# Shaping a nanobody against a GNAT acetyltransferase

The surface covered by this nanobody was a patchwork of helices, loops and strands, rich in charged side chains, with a few nonpolar ones among them. It belonged to a GNAT family acetyltransferase from Micromonosporaceae. Every structure and every verdict on binding here was predicted by computation, and none was measured.

Target sequence: MHVDVEKVLTGTRREEAWHLYTTAFEELRYAAVQRHLMHRGEFDEVLADDRVEKYVSLTSDGRLAGLSTFTNDLDAMPLISPDYFAHRWPDRYAERRIWYLGFVAIAADQRRSGVFEALIEKMWRVVRANAGIAALDLCARNESRQLDAAITRTLTALTPDVVATRLDTQAFWSWELPTAS

Starting nanobody: EVQLVESGGGVVQPGGSLRLSCAASGFDFEYIMMYWYRQAAGIERELIASITNTGRPYYVDSVKGRFTISRDNSENTMYLQMNSLRAEDTGLYYCAKINPDAGGPHRPLSEDTLVWGQGTLVTVSS

This is the structural model for those sequences.
Amino acid sequence: MHVDVEKVLTGTRREEAWHLYTTAFEELRYAAVQRHLMHRGEFDEVLADDRVEKYVSLTSDGRLAGLSTFTNDLDAMPLISPDYFAHRWPDRYAERRIWYLGFVAIAADQRRSGVFEALIEKMWRVVRANAGIAALDLCARNESRQLDAAITRTLTALTPDVVATRLDTQAFWSWELPTAS
Amino acid sequence: EVQLVESGGGVVQPGGSLRLSCAASGFDFEYIMMYWYRQAAGIERELIASITNTGRPYYVDSVKGRFTISRDNSENTMYLQMNSLRAEDTGLYYCAKINPDAGGPHRPLSEDTLVWGQGTLVTVSS
């Protein structure tokens, strides 16, 4: 399984990436309170931002099998706090050895084909080579589907002493008037 | 064996230019972030620039716009182009990379997490 690393995606590949992204994350529109789907303009900005690397896996006939985004410039991630990482890991932050994974999208016909693991392995190789940290966020639905465990299992196979830590959570609450019975 | 060998230092007048090189061996250069540090007399080494494995540069404010870090992964070499040199740029210039075992659960994070070259001297004087 081959994974290419691109700084920018344009043209036909950008259009394929948008289709893959929206198809892969469509159900989260209804399953998560936090908005995970970027609008098209936001998505295009990510693909054009050379601070954010695109990890690309292709099928044998040249279609996108998988796509992930990965950056060690935490200012490229607008919804996280770089100061949290700077405080907790000051040396790694100063040396730019903290990576953040934006998303991983796998084509429906490529699920269980090893594409997910190949993307994770390629990204992790850079992190491990630099004694770094990789971080991401997961909504409650993805945690209930054990995506954190799948990532941990893949990383443990590559680095048996890897340490997984759940850093933070966010709770969404509602208050409503009762229905008359 | 991991080796980092700096070269290209010398004596130059203010406003002049120098190009430093860091030849690397003994590790997979294409995956490694690389760093330039400098050390003036009586001062601790300071990070001045870094470059990602894919070539994205970062600079401290004091050198931004004057220095350019680059790398050639096919030659296992990192470079520092120094333009508009000033007297305060005088010092030993070191290339560095992370120790591959640094920061693991069985190794402490300490000031000794970097692998250093021997340094190359840059003197800016009139």

Residues were numbered sequentially along each chain, without an antibody numbering scheme. Each round changed the nanobody that ranked best so far, the current lead.

## 1. Y31→I

We began in CDR1, where Y31 lay against target R125 and hydrogen-bonded to it. Isoleucine ranked about the same and was not kept. It touched target R125 and A129, while binder D28 gained a salt bridge to R125, so the tyrosine's side-chain hydrogen bond seemed replaceable.

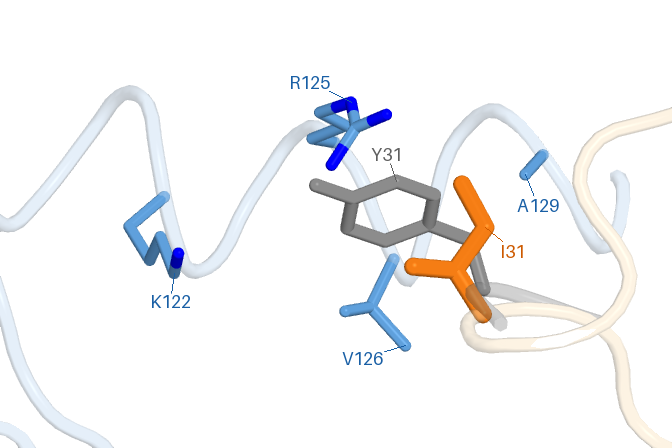
Y31→I near target R125 and A129, with the old side chain gray, the new one orange and target residues blue. Here and below, any dashes link polar atoms that lie close in one sampled model; the discussion ignores those that don't recur across predictions.

## 2. M33→I/T113→S

In CDR1, M33 touched target R96, W99 and N130; in CDR3, T113 had no lasting partner. The pair ranked better and became the current lead. I33 kept methionine's contacts and S113 found no steady ones, so the contacts explained little and neither change could claim the credit.

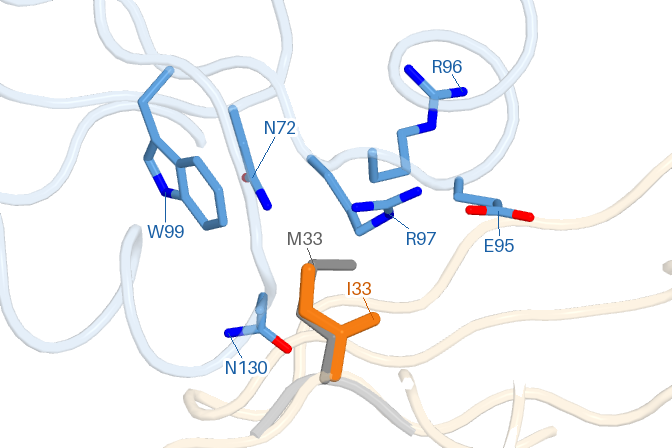
M33→I among target R96, W99 and N130.

## 3. I33→Y

Tyrosine next replaced the isoleucine beside target R96, W99 and N130. The calculation strongly disfavored it. Y33 added hydrogen bonds to target N72 and the R96 backbone, but binder Y35 lost its bond to the backbone of target E95. The ring was perhaps too bulky here.

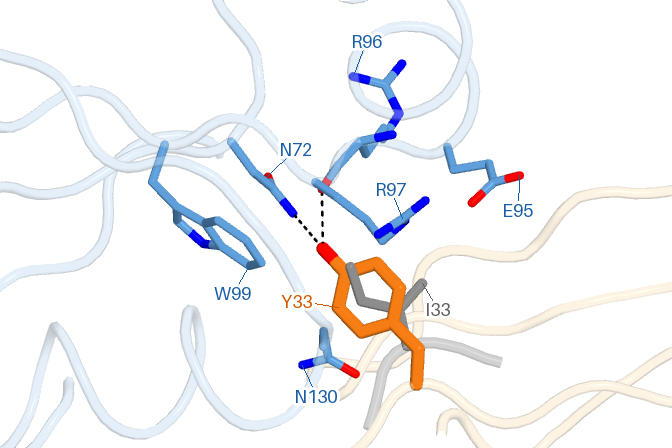
I33→Y with target N72, R96, W99 and N130.

## 4. Y35→T

Y35, also in CDR1, leaned on target E95 and hydrogen-bonded to its backbone. With threonine, the design ranked worse. T35 made no stable contact, probably because it was too short, and new hydrogen bonds elsewhere evidently did not compensate.

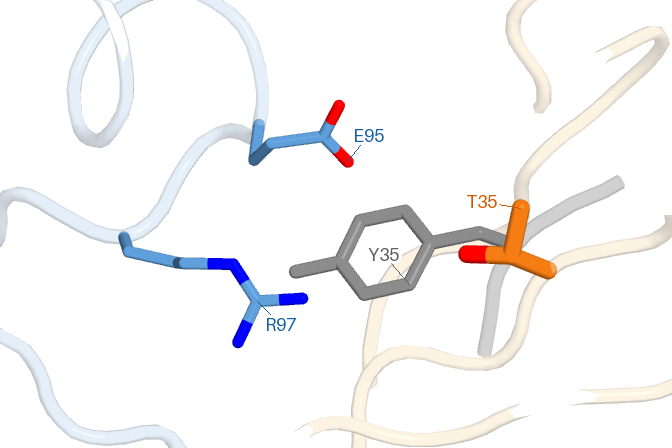
Y35→T beside target E95 and R97.

## 5. Y31→S

Serine took the place of the ring resting on target R125, and it ranked worse. Of this position's contacts, only the backbone hydrogen bond to target N130 survived. Since isoleucine had been tolerated, bulk against the arginine appeared to matter.

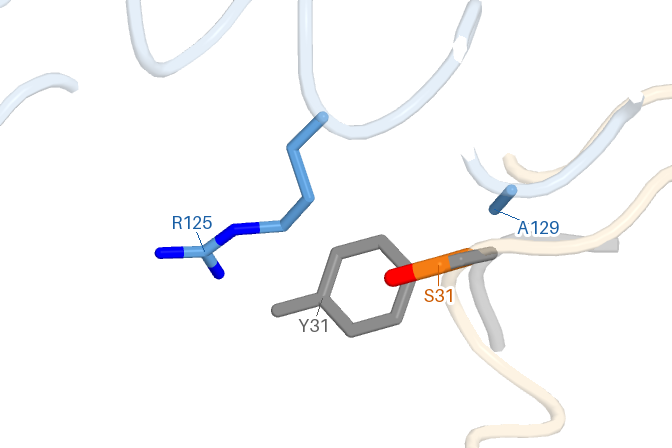
Y31→S near target R125 and A129.

## 6. R56→I

In CDR2, R56 touched target R51. Isoleucine was favored by the calculation and joined the current lead. It nestled against target K7, R51 and E53, while binder S113 and L114 picked up target E95. Removing a positive charge near lysine and arginine may have helped, as may packing along their hydrocarbon stems.

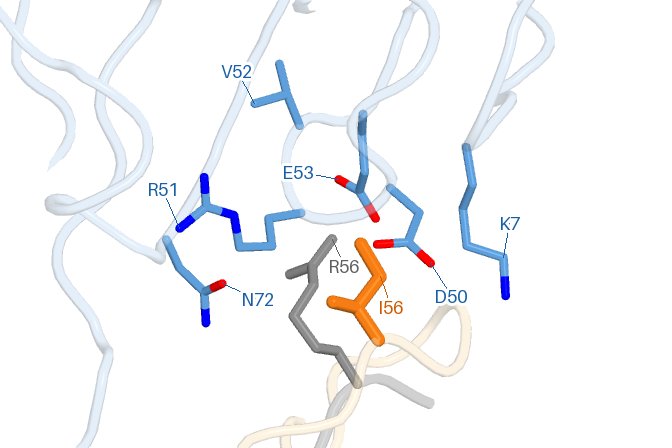
R56→I among target K7, R51 and E53.

## 7. Y58→A/P105→Y

Y58 in CDR2 rested on target R96, and P105 in CDR3 grazed target D161. Together, the changes ranked far worse. A58 still reached that arginine and Y105 settled against the aspartate, but binder I56 lost target K7 and E53. Either change could have disturbed the fit.

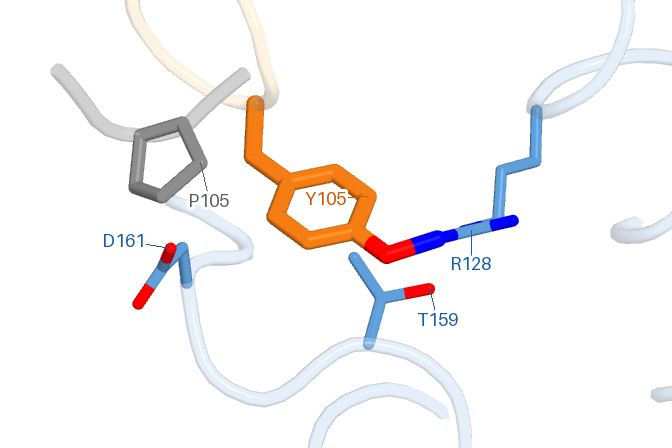
P105→Y near target R128, T159 and D161, with the old binder laid onto the new pose.

## 8. T54→H/A102→I

T54 in CDR2 hydrogen-bonded to target E53 and, through its backbone, to target K7; A102 in CDR3 brushed target A131. This pair was heavily disfavored. H54 touched target V5 instead, and I102 had no regular partner. The lost hydrogen bonds were a plausible cause, though neither change was tested alone.

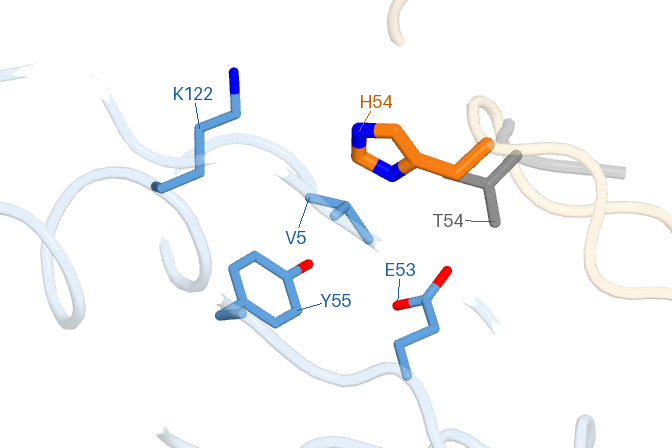
T54→H beside target V5 and E53.

## 9. I98→Q

In CDR3, I98 sat against target R97, N130 and A131. Glutamine ranked far worse. It kept those neighbors, although binder S113 lost its hydrogen bond to target E95. A likely cost was shielding a polar amide from water without giving it a bonding partner on the target.

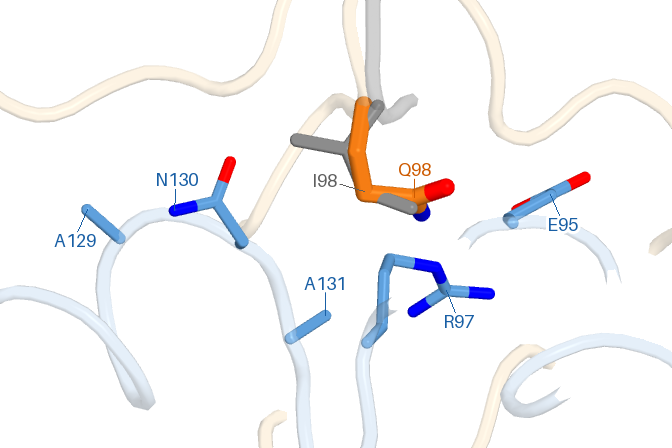
I98→Q with target R97, N130 and A131.

## 10. S113→A

Alanine removed the hydroxyl from S113, which had hydrogen-bonded to target E95. The ranking hardly moved, and serine stayed. A113 only skimmed target E95 and R97, suggesting that this bond contributed little and that its loss was not the main trouble in round 9.

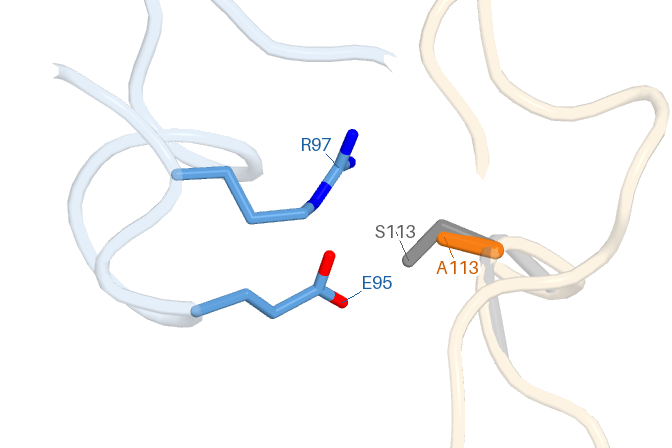
S113→A near target E95 and R97.

## 11. N53→D/G103→L

Binder N53 in CDR2 touched target V126, while G103 in CDR3 just reached target A131. The calculation disfavored the combination. L103 packed against that alanine and D53 kept the valine, but its negative charge now lay close to target E53. Repulsion was a reasonable suspect, although the leucine could not be cleared.

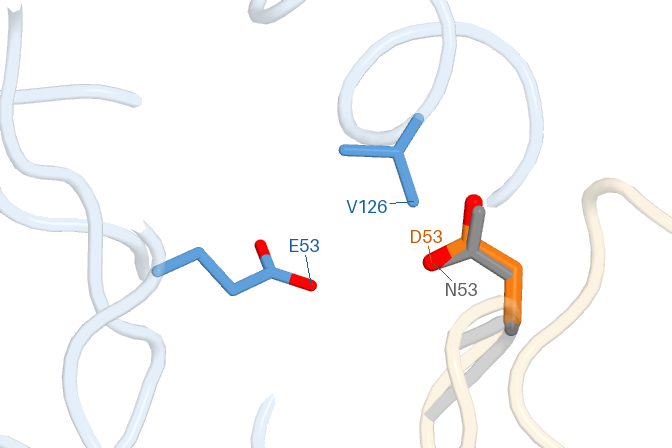
N53→D beside target E53 and V126.

## 12. Y31→F

Y31 both packed against and hydrogen-bonded to target R125, and phenylalanine removed only its hydroxyl. The two ranked about level, so tyrosine remained. F31 kept the packing and the backbone bond to target N130, again pointing to bulk as the useful feature.

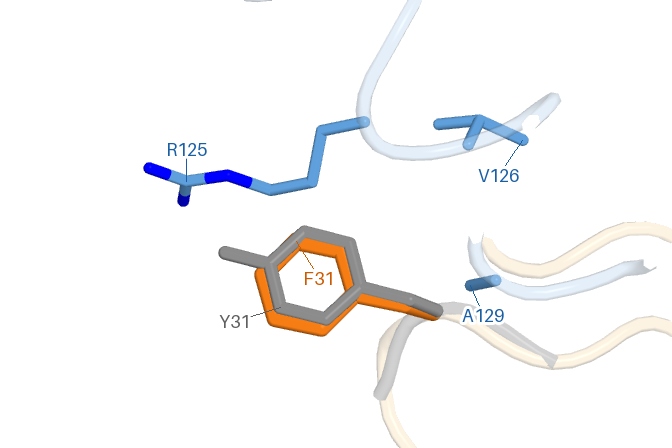
Y31→F near target R125, V126 and A129.

## 13. I98→P

Proline replaced the isoleucine lying against target R97, N130 and A131. This design ranked better and took over as the current lead. P98 kept the first two contacts, and binder S113 gained a backbone hydrogen bond to target R97. Proline restricts the backbone, so it may have steadied CDR3 in a suitable shape.

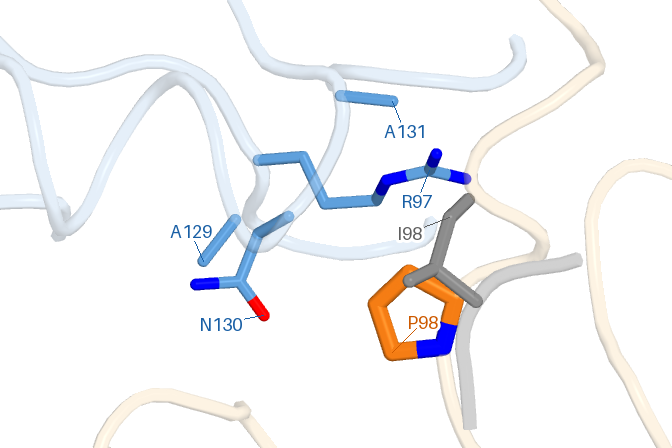
I98→P with target R97, N130 and A131.

## 14. H106→S

Farther along CDR3, H106 rested on target V163. Serine left the ranking essentially unchanged and was not adopted. It had no dependable contact with the target, so the histidine's packing seemed dispensable.

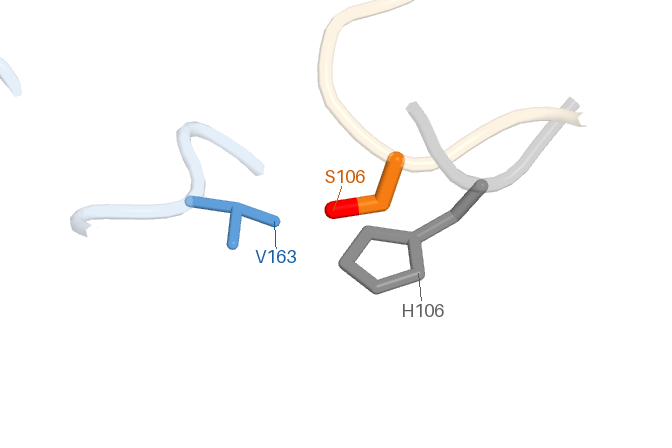
H106→S near target V163.

## 15. Y58→I

This time Y58, the ring against target R96, changed alone. The result ranked far worse. I58 touched target R96 and D73, and CDR3 gained contacts, while binder Y31 lost a hydrogen bond that had earlier seemed optional. These contacts did not explain the drop; perhaps a flat aromatic face suited the arginine better.

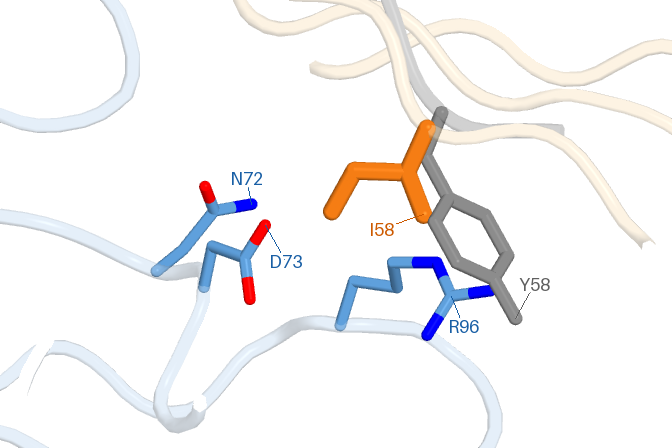
Y58→I beside target N72, D73 and R96.

## 16. P98→Y

P98 lay against target R97 and N130. Tyrosine there was strongly disfavored by the calculation. It kept the arginine and hydrogen-bonded to target E95, but gave up the asparagine, and binder S113 lost its bonds to target E95 and R97. The large ring probably crowded a spot suited to something compact.

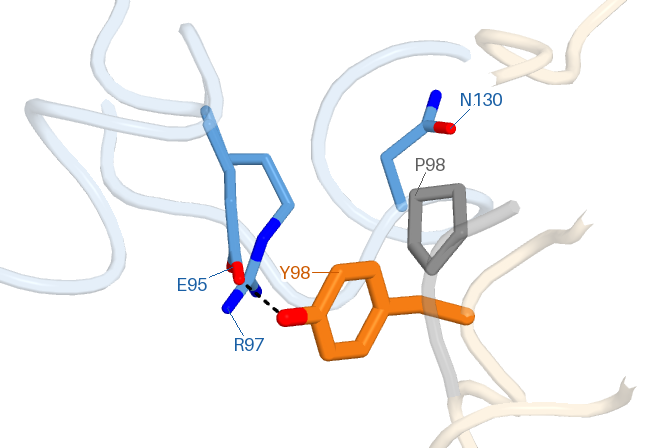
P98→Y among target E95, R97 and N130.

## 17. I33→L

I33 touched target W99 and N130. Its isomer leucine ranked about equally, and the current lead stood. L33 preserved those contacts and added target R97, suggesting that either branched shape could fit.

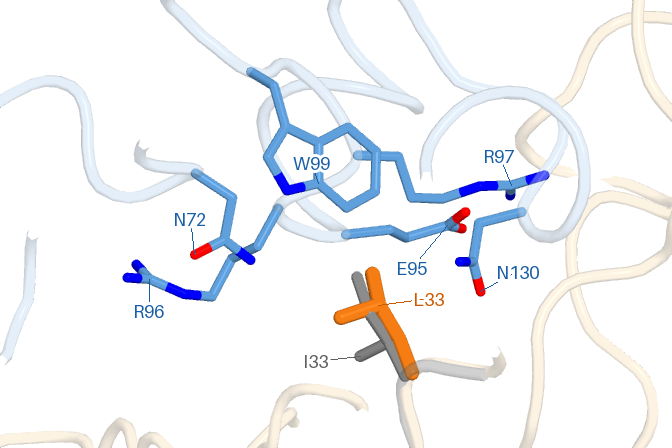
I33→L with target R97, W99 and N130.

## What this target wanted

The best design overall came from round 13. It carried M33→I/R56→I/I98→P/T113→S and ranked far better than the start, with a confidently predicted interface.

Final nanobody: EVQLVESGGGVVQPGGSLRLSCAASGFDFEYIIMYWYRQAAGIERELIASITNTGIPYYVDSVKGRFTISRDNSENTMYLQMNSLRAEDTGLYYCAKPNPDAGGPHRPLSEDSLVWGQGTLVTVSS

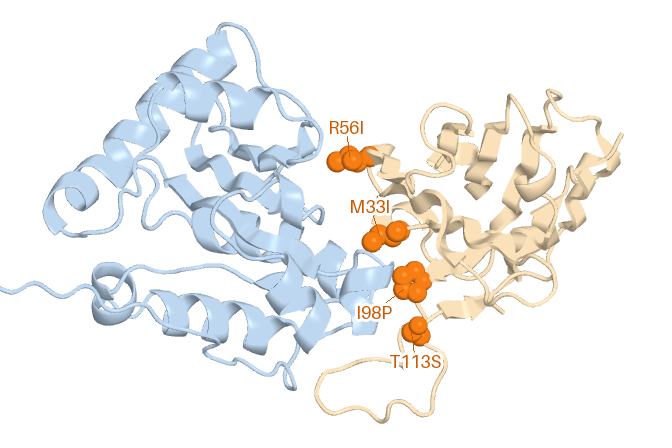
The whole final complex, with the target pale blue, the binder pale orange and side chains that differ from the start as orange spheres.

In CDR1, the predictions favored a sizable, largely nonpolar side chain at 31 against target R125, isoleucine or leucine at 33 against target W99 and N130, and tyrosine at 35 reaching target E95. In CDR2, they favored isoleucine at 56 among target K7, R51 and E53, and tyrosine at 58 on target R96. Keeping binder N53 and the hydrogen-bonding T54 also looked prudent, though that evidence came only from paired changes. In CDR3, they favored compact proline at 98 against target R97 and N130, and were indifferent to smaller side chains at 106 and 113.

The predictions argued against small residues at 31 or 35, tyrosine at 33 or 98, glutamine at 98, losing the ring at 58 and, more tentatively, placing an acid beside target E53. Even on this charged surface, well-fitted packing seemed a better guide to predicted binding than extra hydrogen bonds.